Side-chain swaps in a nanobody against a putative nuclease

The target is the putative pre-16S rRNA nuclease from unclassified Candidatus Gracilibacteria.

Target sequence: MYLGIDLGDKRCGVAVYVQGIVLPKAIILRPKLVSELRKLVKEYSVEELVVGLPYDLYGKKLRQLDKTKVFIEKLKNIFPDKKIVGIDERFTSFEADNILDTIGIKDKQGQKDDISAALILESYINKKKNTL

Starting nanobody, numbered sequentially along the chain: QLQLVESGGGLVQPGGSLRLSCEASGSISVFFGTAWYRQAPGKQRELVAWIRSSGNIDYADSVKGRFTISRDNAKNTVYLQMNSLRPEDTAIYYCAAALLIRFRSLLHWGKGTPVTVSS

Here is the predicted structure of the unmutated complex.
Amino acid sequence: MYLGIDLGDKRCGVAVYVQGIVLPKAIILRPKLVSELRKLVKEYSVEELVVGLPYDLYGKKLRQLDKTKVFIEKLKNIFPDKKIVGIDERFTSFEADNILDTIGIKDKQGQKDDISAALILESYINKKKNTL
Amino acid sequence: QLQLVESGGGLVQPGGSLRLSCEASGSISVFFGTAWYRQAPGKQRELVAWIRSSGNIDYADSVKGRFTISRDNAKNTVYLQMNSLRPEDTAIYYCAAALLIRFRSLLHWGKGTPVTVSS
């Protein structure tokens, strides 16, 4: 079982792999993220946590990358029996916008983070299948 | 195959209330969201209310404060409580379910339930 994370300063997106699909699960305020992750990891029997690494479209390091790497190390301490993976993601925000447009949601602020986490997780699962 | 069945529509006077139900043939806990849309004669279909698997809810501005979306996962049912109904709420109301599969947003539609608000 897999869990995906789109880490932000104020809001974080979380997605889970369930019944053969990737489900955008929650948008969580950053201070509550760890407590909510403990609940979700137990509920879904998560074995791997996947965190998006923030690069721009040209592969340049964004300001948030160092913060994200620090958080990944924190997760390894919190979940020492789980695999914690960082994955390069660059296009998930654009794709999340398109999904919300299809649904008809006009005010997208604060509504994309869990969709982005799902796209991060799906990208990891597809890459893992292709390299195995 | 996923099926969505709406019920609870009908004729009601202005200021009245109706509760719409949308029953799914499968578990609604695997949908990333469920929505109510409506389409009035001669108009485009519009989003009325959206509830995510996360519990997050969004409403069209025209229905805020009057309509409430909710769900019961045990019954695989999503509800739309419509209060303070106005003639401009007259439309066919559709339930839709969203799945995110392989970078696709798939909307599965019910057949609709008509709502008429008239004196």

Every structure and binding outcome here is computed rather than measured.

1. Problem: Binder F32 in CDR1 rests against target P24, I103 and I115, while S53 in CDR2 hydrogen-bonds to the target's P24 backbone. What does F32->Y/S53->G do? Solution: The mutant is predicted to bind more weakly, so the start is kept. It has no reliable placement on the target. Tyrosine may bring a hydroxyl into a greasy patch, and glycine cannot make serine's side-chain bond.

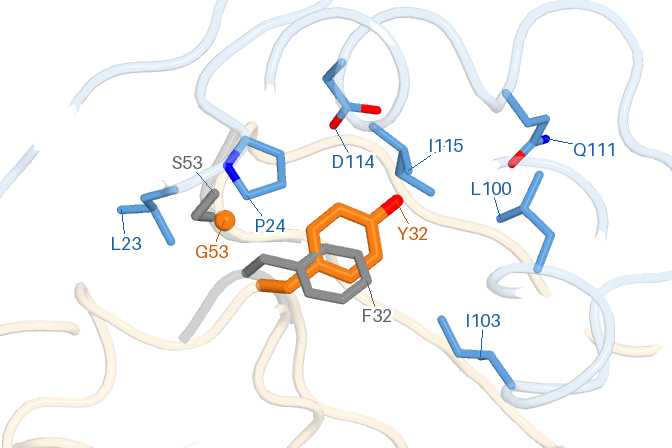
F32->Y/S53->G near target P24, I103 and I115, with old side chains gray, new ones orange and target residues blue. The close-ups each come from a single predicted structure, whose polar contacts are dashed; a bond that most other predictions lack is treated as absent in the text.

2. Problem: In CDR2, R52 bonds to target Q111 and D114, and D58 grazes target I105. In CDR3, L100 meets target P24 and I99, and F103 covers target E95, L119, E122 and S123. How does R52->S/D58->S/L100->R/F103->G fare? Solution: Predicted binding is much weaker, and the start stays. With both loops altered and the docking uncertain, no single swap can be blamed.

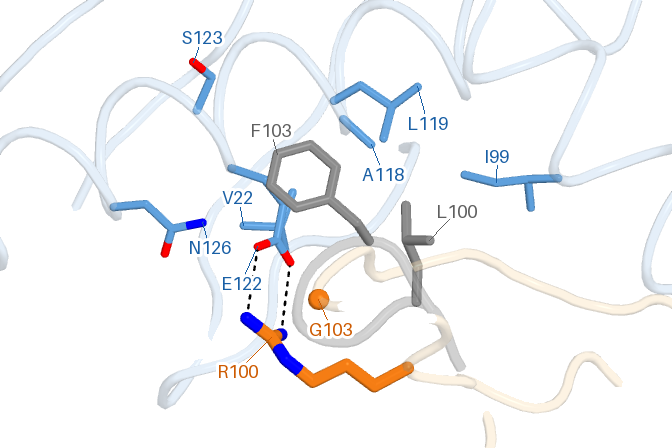
F103->G/L100->R near target I99, L119 and E122.

3. Problem: Binder S29 brushes target L23 and binder D58 brushes target I105, while the binder's F32 and L100 both lean on target P24. What follows from S29->F/F32->Y/D58->S/L100->Y? Solution: This is a far poorer predicted binder and is dropped. No dependable structure emerges, though the added aromatic bulk may crowd the interface.

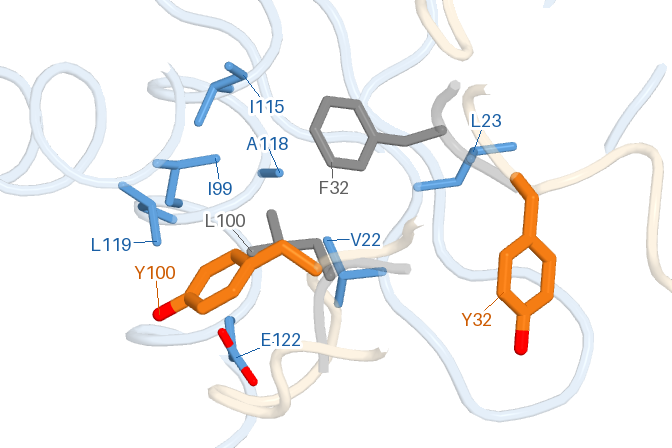
L100->Y/F32->Y, overlaid on the earlier pose, near target V22, I99 and I115.

4. Problem: Binder R52 forms a salt bridge with target D114, and it and S53 hydrogen-bond to the target backbone at Q111 and P24, respectively. What about R52->S/S53->A? Solution: The pair is predicted to be damaging, and the start remains. The mutant's position is unresolved; perhaps nothing in this design compensates for the polar links removed.

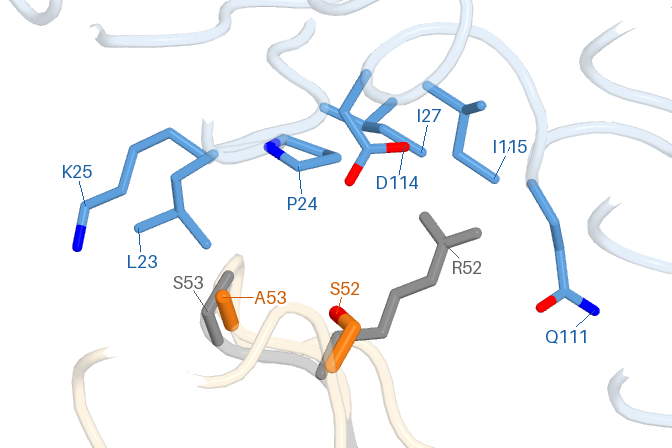
R52->S/S53->A, overlaid on the earlier pose, near target P24, Q111 and D114.

5. Problem: N56 in CDR2 only just reaches target I27, and binder F103 lies against the target helix bearing L119 and E122. How does N56->I/F103->L compare? Solution: It is predicted to bind far more tightly and becomes the best design so far. Binder I56 settles against target I27, binder S54 gains a backbone hydrogen bond with target P24, and binder L103 makes only light contact. A closer CDR2 fit may explain the gain, but neither swap is tested alone.

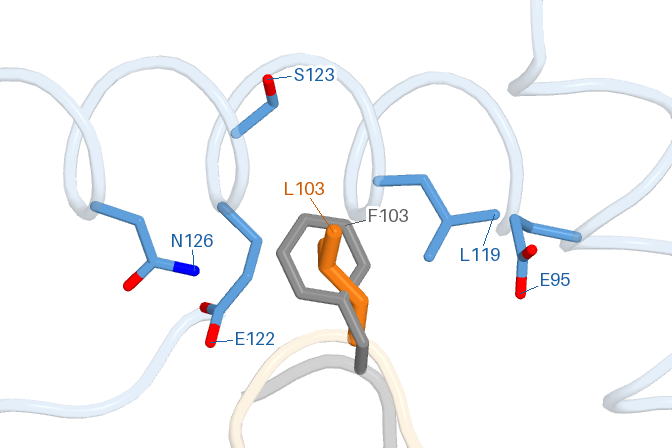
F103->L near target E95, L119 and E122.

6. Problem: Binder S54 now sits against target P24, K25 and D114, hydrogen-bonding to the first and last. Binder L100 skims target V22, I99 and A118. What does S54->R/L100->Y bring? Solution: The mutant is far inferior by the score and is set aside. It cannot be placed with confidence, and the larger side chains may simply lack room.

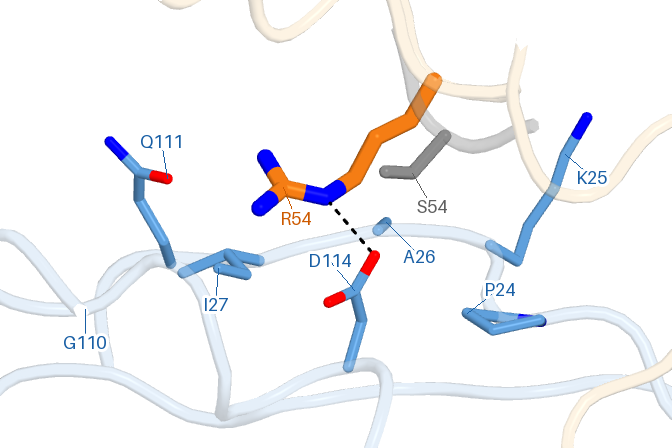
S54->R near target P24, K25 and D114.

7. Problem: Binder R52 engages target Q111, D114 and I115, and binder D58 rests on target I105. What happens with the hydrophobic pair R52->M/D58->V? Solution: Predicted binding is much weaker, so mutant 5 stands. The new contacts are uncertain. Methionine retains much of arginine's length without its charge, which plausibly suits target D114 poorly.

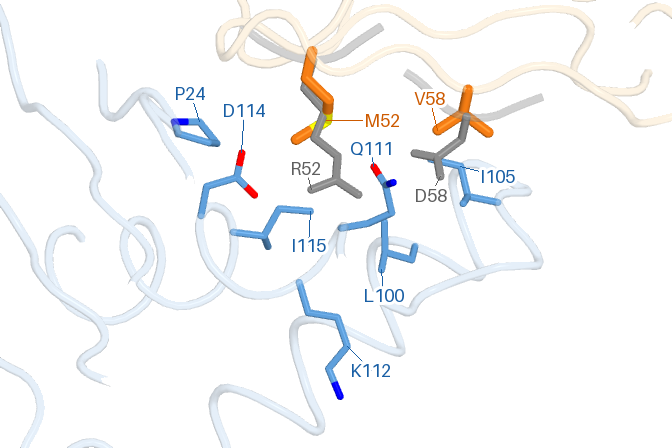
R52->M/D58->V near target I105, Q111 and D114.

8. Problem: In mutant 5, R52 still bonds to target Q111 and D114, and S53 to target P24. How does R52->S/S53->A behave in this setting? Solution: It is predicted to be severely damaging and is discarded. Again no clear binding mode appears, suggesting that this design also relies on one or both side chains.

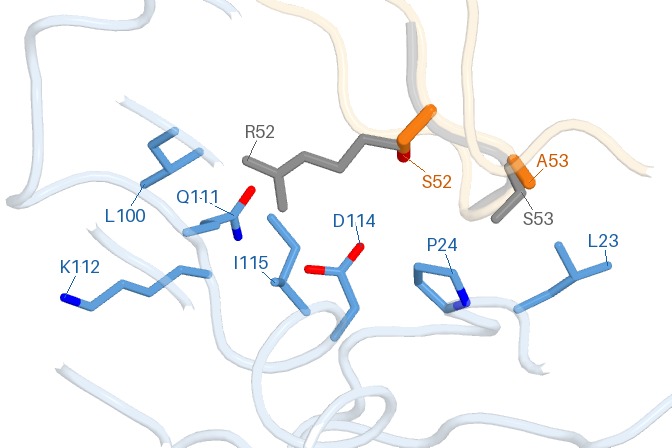
R52->S/S53->A, overlaid on the earlier pose, beside target P24, Q111 and D114.

9. Problem: Binder S53 bonds to the backbone of target P24, and binder D58 contacts target I105. What is the effect of S53->M/D58->L? Solution: The mutant is a poorer predicted binder, leaving mutant 5 in place. M53 lies against target L23, L58 keeps the contact with target I105, and binder R102 loses its backbone bond to target E122. The new hydrophobic contact probably fails to repay the lost hydrogen bonds, including serine's.

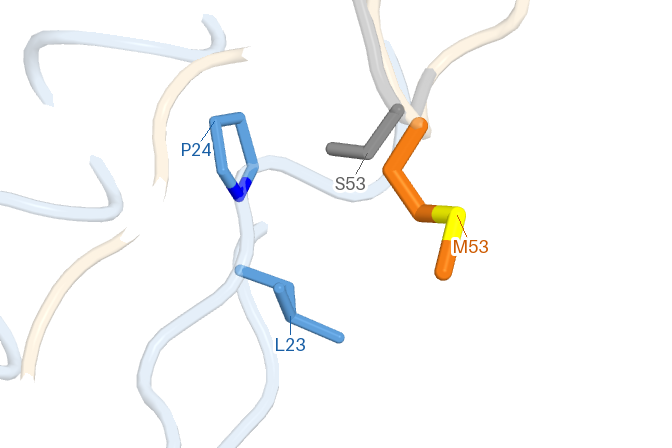
S53->M near target L23 and P24.

10. Problem: I28 in CDR1 has no lasting partner, binder I56 touches target I27, and the binder's L100 and L103 graze target helices at I99 and L119, respectively. Where does I28->P/I56->S/L100->R/L103->G land? Solution: Predicted binding is stronger, making this the best design so far. The nanobody shifts: its R100 forms salt bridges with target E95 and E122, its P28 meets target I21, and its S29 pairs backbones with target V22. Its S56 and G103 make no stable contact. Charge pairing and the CDR1 grip likely outweigh the losses. Both CDR3 swaps also occur in mutant 2, so their company evidently matters.

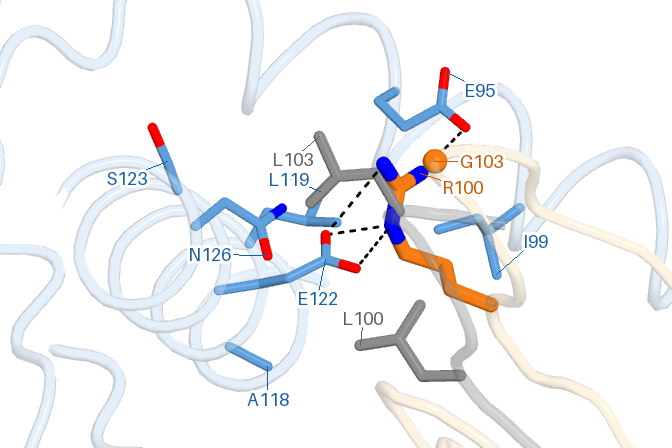
L100->R/L103->G near target E95, L119 and E122.

11. Problem: Binder R52 retains its bonds to target Q111 and D114, and binder S54 touches target K25. What comes of R52->K/S54->W? Solution: The mutant is predicted to bind far more weakly, and mutant 10 is kept. It docks differently, with K52 pairing with target E122 and W54 on target I99 and T102. Tryptophan may be too large for serine's old site.

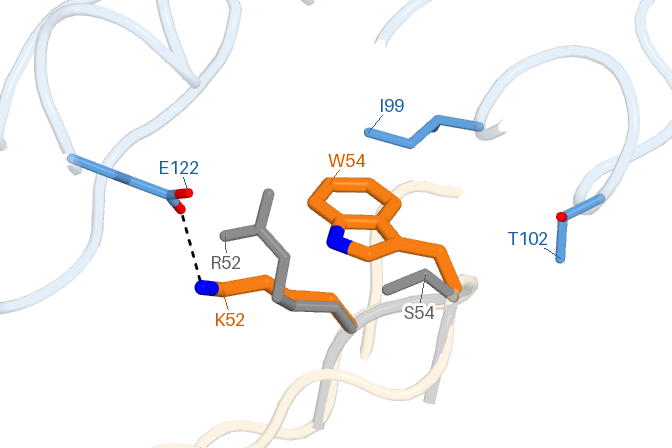
S54->W/R52->K near target I99, T102 and E122, with the old binder overlaid on the new pose.

12. Problem: Binder R52 links target Q111 and D114, whereas L106 in CDR3 has no consistent contact. How does R52->S/L106->G turn out? Solution: It is superior by the score and becomes the best design so far. S52 merely brushes target Q111, but binder W50 now hydrogen-bonds to that residue, and binder F32 reaches target L119. Since mutants 2, 4 and 8 also carry S52, the salt bridge may be dispensable only in the shifted pose or alongside a flexible G106.

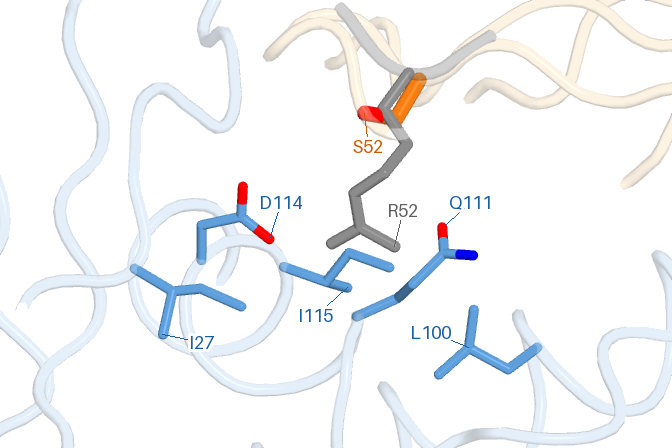
R52->S near target Q111, D114 and I115.

13. Problem: Binder S29 and V30 hold target V22, binder R100 pairs with target E122, and L107 in CDR3 touches target T102. What does S29->T/V30->P/R100->E/L107->Q do? Solution: It is predicted to be highly damaging, so mutant 12 stays. No trustworthy pose results. Glutamate may repel target E122, and proline could distort the backbone pairing of CDR1.

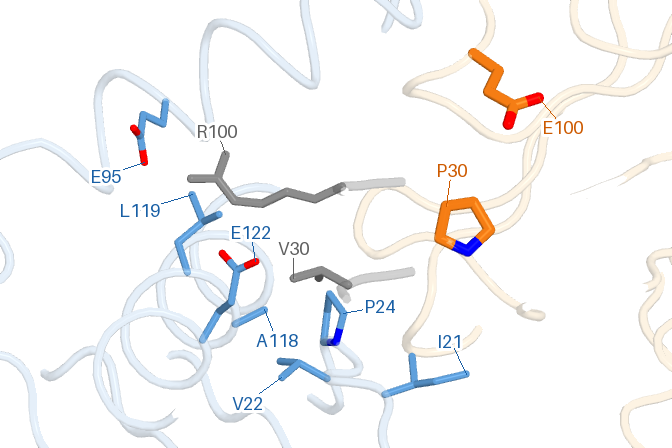
R100->E/V30->P, overlaid on the earlier pose, near target V22, E95 and E122.

14. Problem: Binder F32 nestles among target I99, I115 and L119, and binder R100 lies along target L119 and E122. What about F32->H/R100->F? Solution: Predicted binding is far weaker, and neither swap is kept. The binder moves, putting H32 on target P24 and F100 on target I99, while CDR1 loses contacts with target I21 and V22. Removing both a hydrophobic anchor and a salt bridge probably lets it slide.

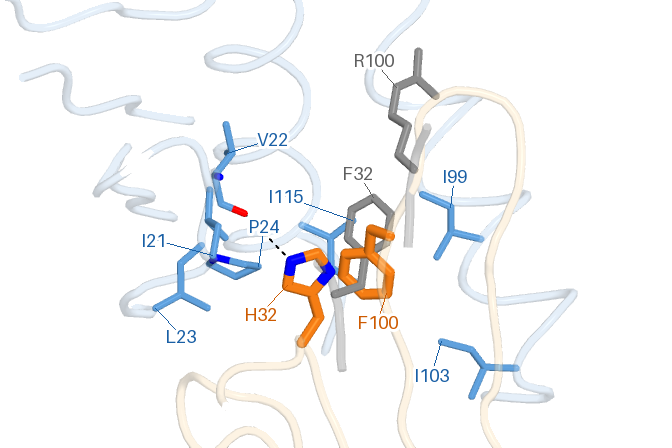
F32->H/R100->F near target P24, I99 and I115.

15. Problem: The binder's S29, S54 and R100 bond to target V22, D114 and E122, respectively, and its S56 now touches target Q111. How does S29->R/S54->A/S56->D/R100->G fare? Solution: It is a much poorer predicted binder than mutant 12, which remains. R29 keeps the backbone bond and adds a hydrogen bond to target N126, but approaches the positive target K129. D56 nears the negative target D114, A54 loses its bond to that residue, and G100 falls out of contact. Repulsion and lost bonds may both contribute.

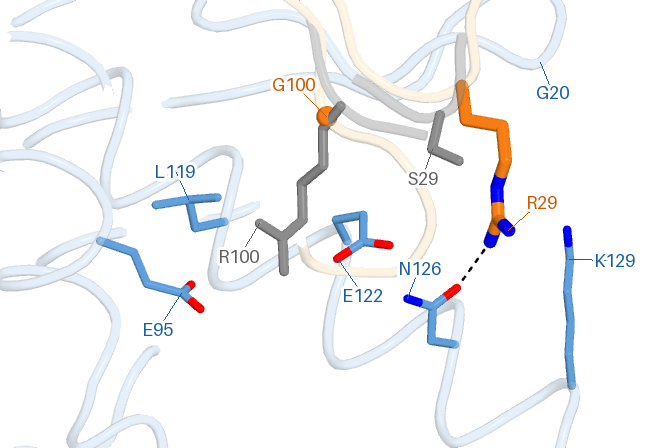
S29->R/R100->G near target E122, N126 and K129.

16. Problem: F31 in CDR1 pairs backbones with target V22 and rests on target L23, while binder R100 bridges to target E122. What results from F31->E/R100->H? Solution: The mutant is far inferior by the score and is not retained. Its placement is unclear. Glutamate likely suits a leucine neighbor poorly, and the shorter, mostly neutral histidine is unlikely to preserve the salt bridge.

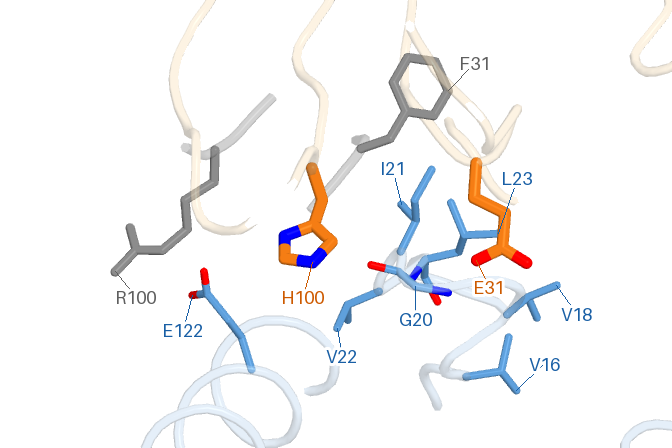
R100->H/F31->E, overlaid on the earlier pose, near target V22, L23 and E122.

The best design overall is mutant 12, which differs from the start by I28->P/R52->S/N56->S/L100->R/F103->G/L106->G. It is predicted to bind far more tightly than the start, with a confidently modelled interface.

Final sequence: QLQLVESGGGLVQPGGSLRLSCEASGSPSVFFGTAWYRQAPGKQRELVAWISSSGSIDYADSVKGRFTISRDNAKNTVYLQMNSLRPEDTAIYYCAAALRIRGRSGLHWGKGTPVTVSS

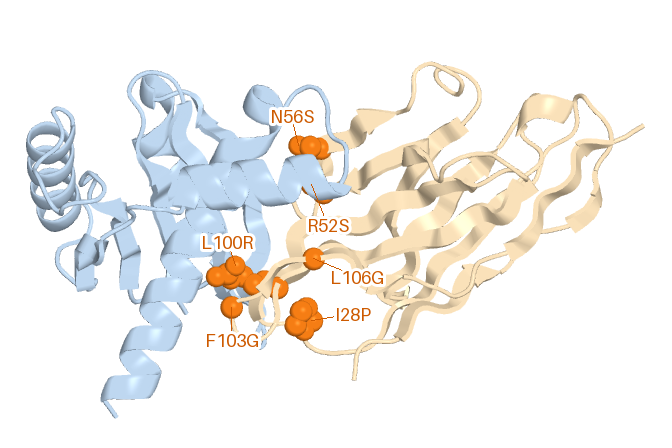
The final complex, with the target pale blue, the binder pale orange and side chains that differ from the start as orange spheres.

The predictions favor a binder whose CDR1 backbone pairs with target V22 through positions 29 and 31, with nonpolar P28, V30 and F31 along that strand. They favor arginine at binder position 100 facing target E122, and aromatic rings on the hydrophobic patches: binder F32 on target I99, I115 and L119, and binder W50 on target I103 and I105. Small hydroxyl side chains suit binder positions 53 and 54, bonding to target P24 and D114, while framework Y37 bonds to the backbone of target I103. Serine at binder position 52 is favored only in the final setting.

Because every mutant combines swaps, these preferences are inferences. The predictions argue against bulk at binder position 54, loss of the hydroxyl at 53, more polar replacements at 31 and 32, removal of arginine at 100 once it is paired, and like charges beside target D114, E122 or K129.